# Designing a minibinder for a periplasmic binding protein

The target is a periplasmic binding protein from Pseudomonadota.

Target sequence: MRSAITVIFMCLLGTSAFAASRQVTDTLGRDIVIPEEPQRIVVMSEPAIGLPLMELGIQPVGSYGRTKEGIYQLGTDFVDTVLGEGHTKPQGIGTGFEIDLEKLYALKPDLIIGTEFDIDKVKQLSTIAPVYLQNFLSGKSHHFNIEKNLAQLTGREQNFQKRRDMYMQRVAATRTLLPENPTNQTYLPILVNDQINVVGEATGFTQALEDLGFTRLNLSTQSGLSANSSQLLLQLSADKLGELNPDVLVVLNSWGSKEHDENAIRSALDRVVPGWAHYMKPAREKRIVFLNASEVFTPTFASAEHTLRAVGEWAKSKQ

Starting binder sequence: MITELNLSEDEAEELEKYLKAMKEIYEIFKASGDPNDPEALKKVDEILEKNPILWFFFVPVNV

Here is the predicted structure of the unmutated complex.
Amino acid sequence: MRSAITVIFMCLLGTSAFAASRQVTDTLGRDIVIPEEPQRIVVMSEPAIGLPLMELGIQPVGSYGRTKEGIYQLGTDFVDTVLGEGHTKPQGIGTGFEIDLEKLYALKPDLIIGTEFDIDKVKQLSTIAPVYLQNFLSGKSHHFNIEKNLAQLTGREQNFQKRRDMYMQRVAATRTLLPENPTNQTYLPILVNDQINVVGEATGFTQALEDLGFTRLNLSTQSGLSANSSQLLLQLSADKLGELNPDVLVVLNSWGSKEHDENAIRSALDRVVPGWAHYMKPAREKRIVFLNASEVFTPTFASAEHTLRAVGEWAKSKQ
Amino acid sequence: MITELNLSEDEAEELEKYLKAMKEIYEIFKASGDPNDPEALKKVDEILEKNPILWFFFVPVNV
């Protein structure tokens, strides 16, 4: 009696798991029906969605941003720069504003994951597979919440926890290298191209700095600015930047740049913020950290760990 | 479409700015008829410099 009941119950569970679907509400409030265990995922952004999934042990079958030859359209391939060489790349489903619908259909996806940047593509994409939209722009993305949410969506919560535990050990190790207690030290994160951009939340590098114990500089002293702004990148003038007084300045340049080393970042600063080395107090006091934009920005533990390494190297250079 | 999303007023406003920039890039390439047109690429580069996050989500074709 018990053995027959167990067999019947396991058969029903097997059937449910194989054919099972569920209704979910995506992070933008859209109701969709997805497989209980998605197997063939296409991503609409590798740096925002693909890399978090790959950290969870999920290989996307396709991605927007790669050619059909498998080349990521920019000179910077974030799979290589963030996760390292030798990872399998997703198959390309188009670049620019063009989606290769024939290729996408041939990949047989059972889930497409995009962001709010893909809202205008949802109708077209939904003809092929359910579309889940992950919020990227909001402050709700801190604490690795993008990867955590994707883990919950894909049944990879244990992978997330294990990866987080490993990262926290590296935070602790890096903290021992700091010459001063970071508690009560402020940081200001900027990206410099032809403009100065304060970097908001949802990045690996800002999360790493806060996990080390640094506090984001409060921008409320600037008219109309707030540390809790939803803006991912907030443009400032050089004059407004000069009015800010962080304990540590953290600087990276544009992803469109060919080089991301300290010299390239200094050149960007020289061009946009003349005299920065003299009038910015953290620069004069060598409390400036240069980060490689190609490896530190994505919402991943890997990007945060690249940041930990760079901060550790900076801390040693101050000794 | 944006009004149907669970976004704050600030989030919706920020998204509208980025979607407008992406549409502008699309129209530049459409008007050129050639994604490798040097003048089109120059205009697109200027938009990407003002909106650097778009490098994550909108990757211009360059041969």

All structures and binding outcomes here are computed predictions, not laboratory measurements.

## 1. What do P to H at position 52 and F to I at position 56 do?

This design is predicted to bind far more weakly than the start, which remains the running best. In the binder's third helix, F56 nestles among target P47, F78, F136, W255, F297 and T298, whereas the smaller I56 reaches only W255 and F297. H52 trades proline's packing for a hydrogen bond to the target's L233 backbone, and the binder shifts. An underfilled pocket may be responsible, though neither substitution is tested alone.

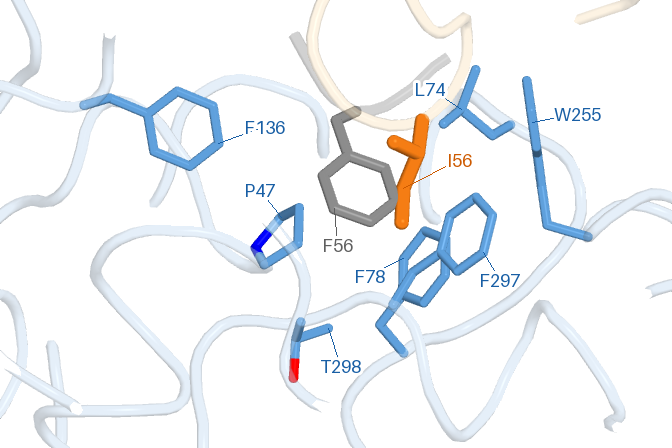
F to I at position 56 near target F78, W255 and F297, with the old side chain gray, the new one orange and target residues blue. These views use one predicted model apiece and draw its polar contacts as dashes; only those that persist from model to model count as bonds in the text.

## 2. How does P to V at position 60 fare?

It scores far below the running best. This loop proline only grazes target Q73, and the valine design has no reliable pose. Contacts explain little here, but proline's rigid ring may help shape the loop.

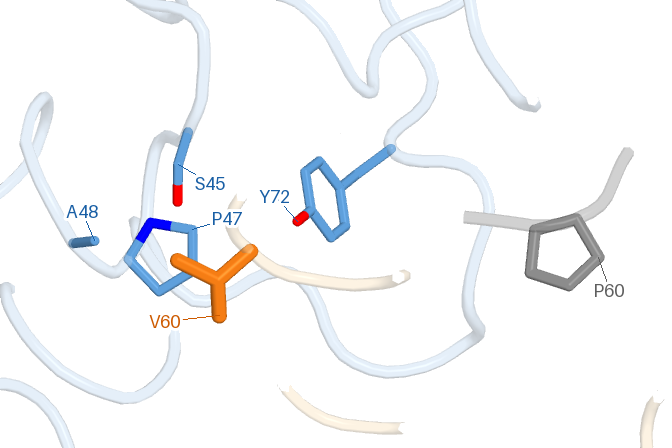
P to V at position 60, overlaid on the earlier pose near target P47 and Y72.

## 3. What about P in place of V at position 59?

The substitution is predicted to be neutral and is not kept. Binder V59 touches target Q73 and L74 and forms a backbone hydrogen bond with G96. Proline, lacking an amide hydrogen, retains only the L74 contact, so that bond seems dispensable.

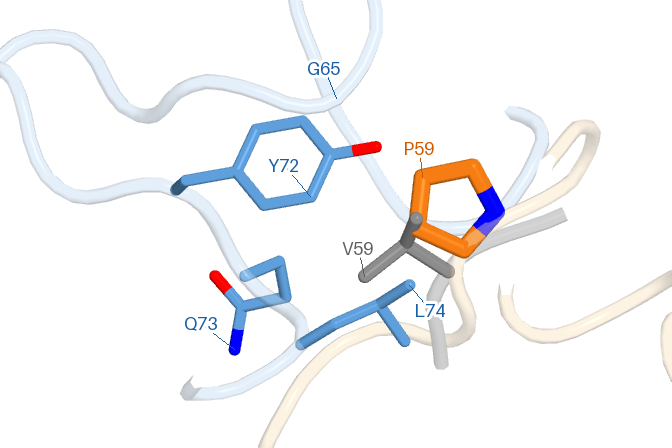
V to P at position 59, beside target Q73 and L74.

## 4. What follows from P to V at position 52 and F to H at position 58?

The pair is predicted to bind worse than the running best. Binder V52 preserves proline's contacts with target L233 and W255, while H58 leaves target G96 and F97 for F117. A smaller, more polar ring may suit this hydrophobic area poorly, but the two effects cannot be separated.

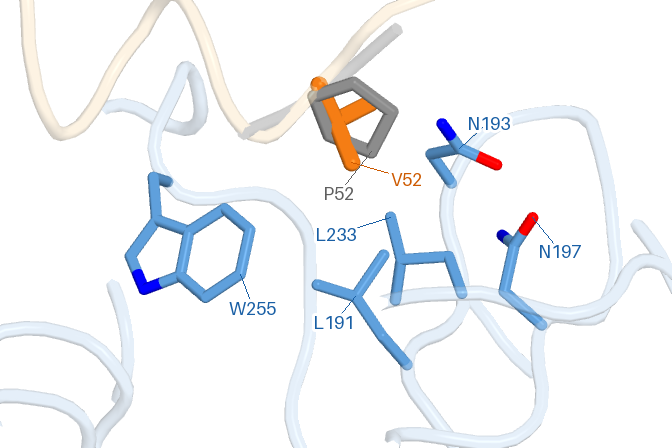
P to V at position 52, near target L233 and W255.

## 5. Do Y to K at position 26 and V to G at position 63 matter?

The design scores level with the running best, which stays. In the binder's first helix, K26 lies against target F97 as tyrosine did, probably using its hydrocarbon stem. The terminal valine has no stable contact, and glycine merely brushes target Q73.

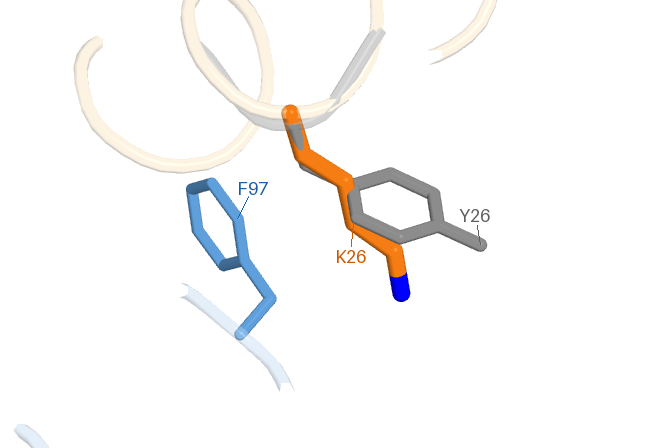
Y to K at position 26, next to target F97.

## 6. What happens with E to Q at position 11?

This design is predicted to bind about as well as the running best and is set aside. Both first-helix side chains touch target S138, and glutamine adds a hydrogen bond to its backbone. Removing the charge and adding that bond bring no evident net gain.

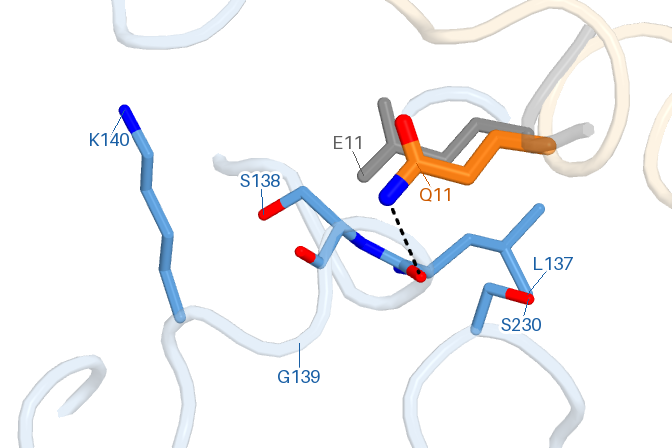
E to Q at position 11, near target S138 and K140.

## 7. How do I to K at position 53 and W to F at position 55 play out?

The result is expected to be a weaker binder. In the third helix, K53 keeps target F136 and L232 and adds L137, but loses W255 and F297. Binder F55 keeps target W255 while losing L74 and G256. A charge among hydrophobic residues could be costly, although either substitution may contribute.

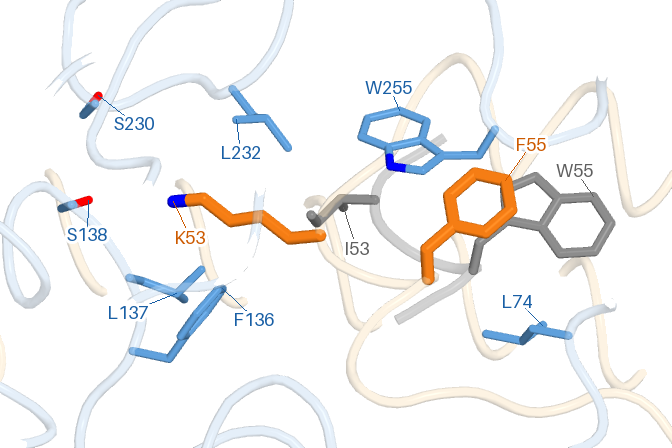
I to K at position 53 and W to F at position 55, near target L74, F136, L232 and W255.

## 8. What comes of M to F at position 1 and F to W at position 57?

Together they are predicted to be deleterious. The binder's first residue touches target I119 either way. The bulkier W57 keeps target A48 and F136 but exchanges S45, T115 and F117 for P47 and P299, while binder L15 and Y18 lose target L137. The larger ring may disturb the fit.

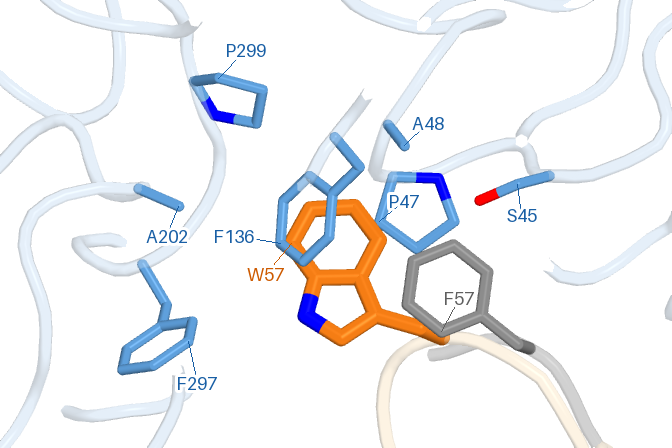
F to W at position 57, among target P47, A48, F136 and P299.

## 9. What is the effect of N to G at position 6?

It is predicted to be neutral, leaving the running best unchanged. Glycine gives up asparagine's packing against target L28 but preserves their backbone hydrogen bond. This binder loop position appears to work mainly through its main chain.

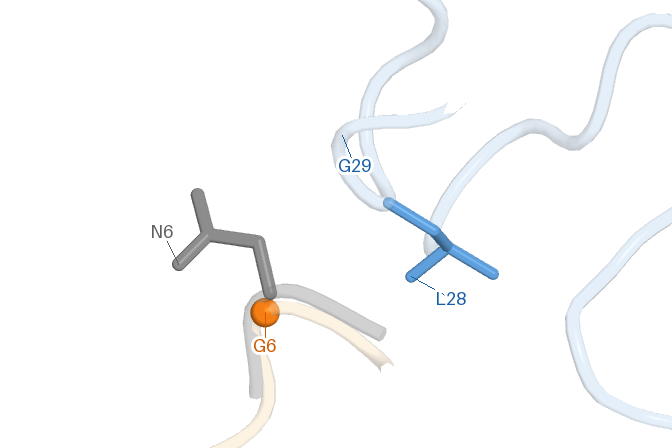
N to G at position 6, beside target L28 and G29.

## 10. How do M to F at position 1 and E to I at position 49 compare?

They score about the same as the running best and are not adopted. Binder F1 again touches target I119. In the second helix, I49 keeps a backbone hydrogen bond to target N193 and removes a negative charge near D194, but loses a hydrogen bond to D194's backbone. The tolerance of F1 here points to W57 as design 8's likelier problem.

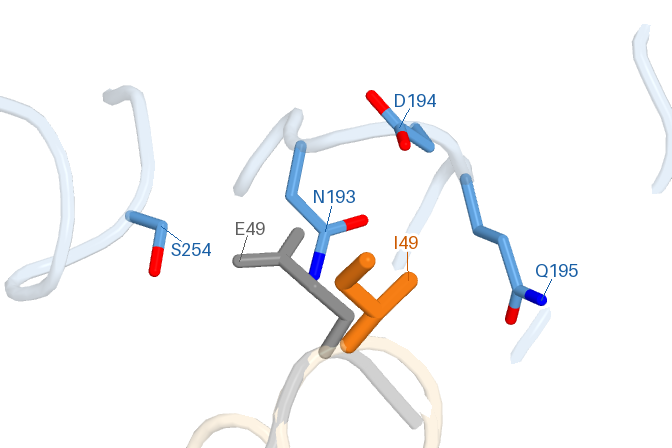
E to I at position 49, near target N193, D194 and Q195.

## 11. Does Y to W at position 18 change the prediction?

Yes, the design is predicted to bind more weakly. On the binder's first helix, tyrosine touches both target F117 and L137, whereas tryptophan retains only F117. The larger ring probably fits this spot less well.

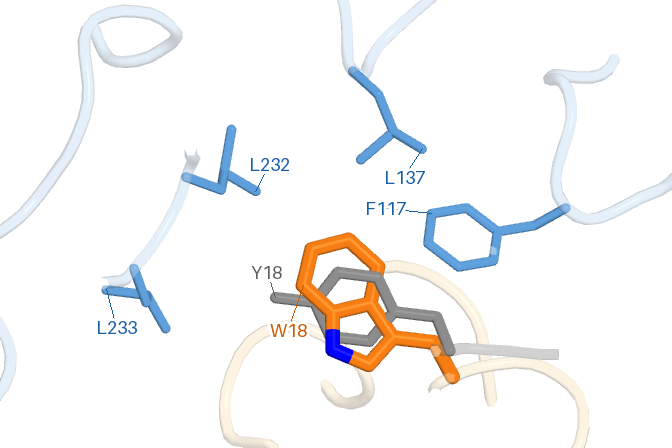
Y to W at position 18, near target F117 and L137.

## 12. What do N to D at position 6 and E to D at position 11 bring?

This design is predicted to bind more tightly and becomes the running best. Binder D6 preserves both the packing and the backbone hydrogen bond with target L28. The shortened side chain at 11 moves from target S138 to L137 and hydrogen-bonds to S230. That bond may help, but neither substitution is isolated.

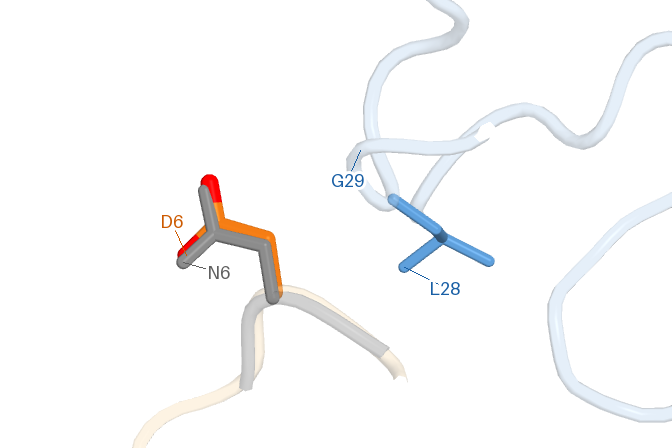
N to D at position 6, beside target L28 and G29.

## 13. What happens with D to P at position 11?

It scores below the new running best. Proline loses target L137 and the S230 hydrogen bond, the pose moves, and binder M1 and L5 lose contacts too. Since glutamate and glutamine work here without that bond, distortion of the helix is a plausible additional cause.

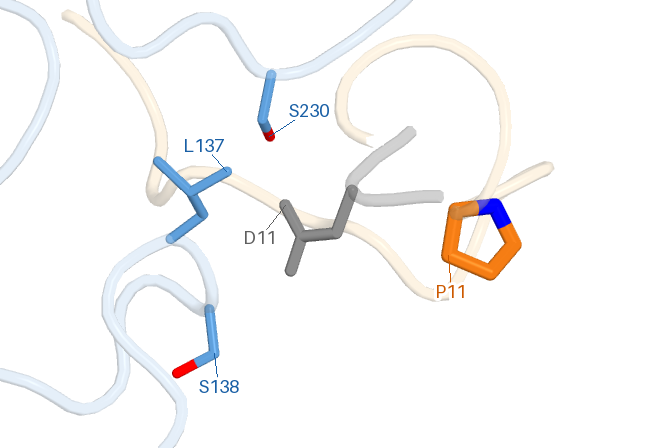
D to P at position 11, near target L137, S138 and S230.

## 14. How does L to Y at position 7 turn out?

The substitution is predicted to be deleterious. Leucine rests against target L28, while tyrosine reaches to target N135 and E116, hydrogen-bonding to the latter. Binder D6 loses its backbone bond to L28, suggesting that the new contacts come at the expense of the loop's anchoring.

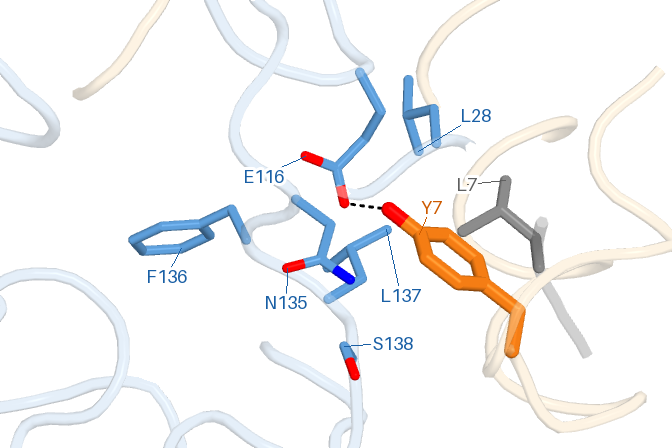
L to Y at position 7, near target L28, E116 and N135.

## 15. What about F to W at position 58 and P to Q at position 60?

The pair is predicted to bind worse than the running best. Binder F58 sits against target G96 and F97, but W58 only skims Q73, L74 and F97. Binder Q60 makes firmer contact with target Q73 than proline did. Poorer ring packing, a looser loop or both could be at fault.

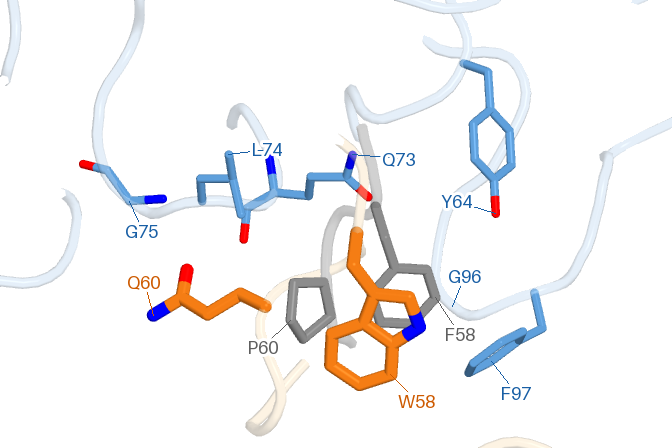
F to W at position 58 and P to Q at position 60, near target Q73, L74, G96 and F97.

## 16. What does W to R at position 55 do?

It is predicted to be beneficial and joins both aspartates in the running best. Arginine keeps target L74 but gives up W255 and G256, which does not itself explain the gain. Nearby, binder I53 gains target L233, while binder F57 gains P47 and a backbone hydrogen bond to S45. The flexible arginine may let the third helix settle differently.

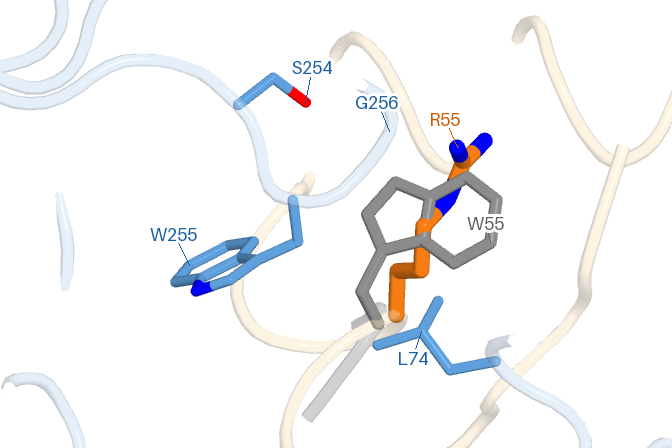
W to R at position 55, near target L74, W255 and G256.

## 17. How do F to Y at position 56 and F to N at position 58 fare?

This design is expected to be a much weaker binder, so the running best stands. Binder Y56 keeps phenylalanine's contacts and adds a hydrogen bond to the target's T298 backbone. In the running best, F58 now lies against target S45, T115, F117 and F136, whereas N58 only grazes Y64. Losing that ring is the likelier cause, though the added hydroxyl may also cost something.

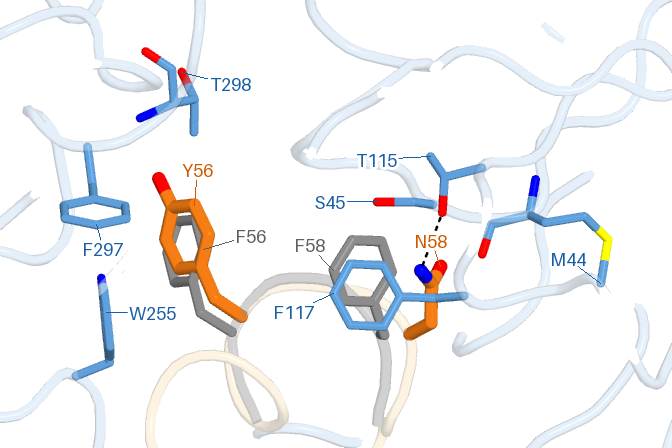
F to Y at position 56 and F to N at position 58, near target T115, F117, F297 and T298.

## What the target wants

The best design, from trial 16, carries D6, D11 and R55 and is predicted to bind far better than the start, with a confidently modelled interface.

Its sequence: MITELDLSEDDAEELEKYLKAMKEIYEIFKASGDPNDPEALKKVDEILEKNPILRFFFVPVNV

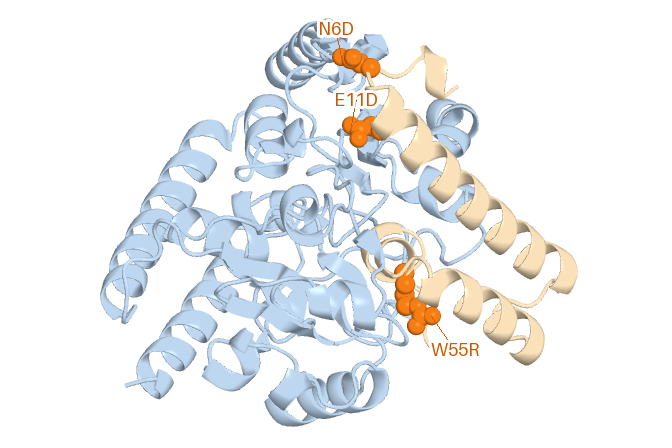
The whole final complex, with the target pale blue, the binder pale orange and side chains that differ from the start as orange spheres.

The predictions favor a hydrophobic third helix, with binder P52, I53 and phenylalanines at 56, 57 and 58 covering the surface around target F117, F136, W255 and F297. Every design altering these positions scores lower, although each carries two substitutions. At 55, flexible arginine is favored over tryptophan.

Elsewhere, the predictions favor binder L7 against target L28, Y18 against target F117, and proline at 60. The aspartates are favored as a pair: in the final model, binder D6 forms a salt bridge with target K140, and D11 hydrogen-bonds to target S230. Binder positions 1, 26, 49, 59 and 63 appear more tolerant.

The predictions argue against larger rings at 7 and 18, proline at 11 and, less certainly, changing the size or polarity of the core phenylalanines. An extra hydrogen bond seems a poor trade for disrupted hydrophobic packing.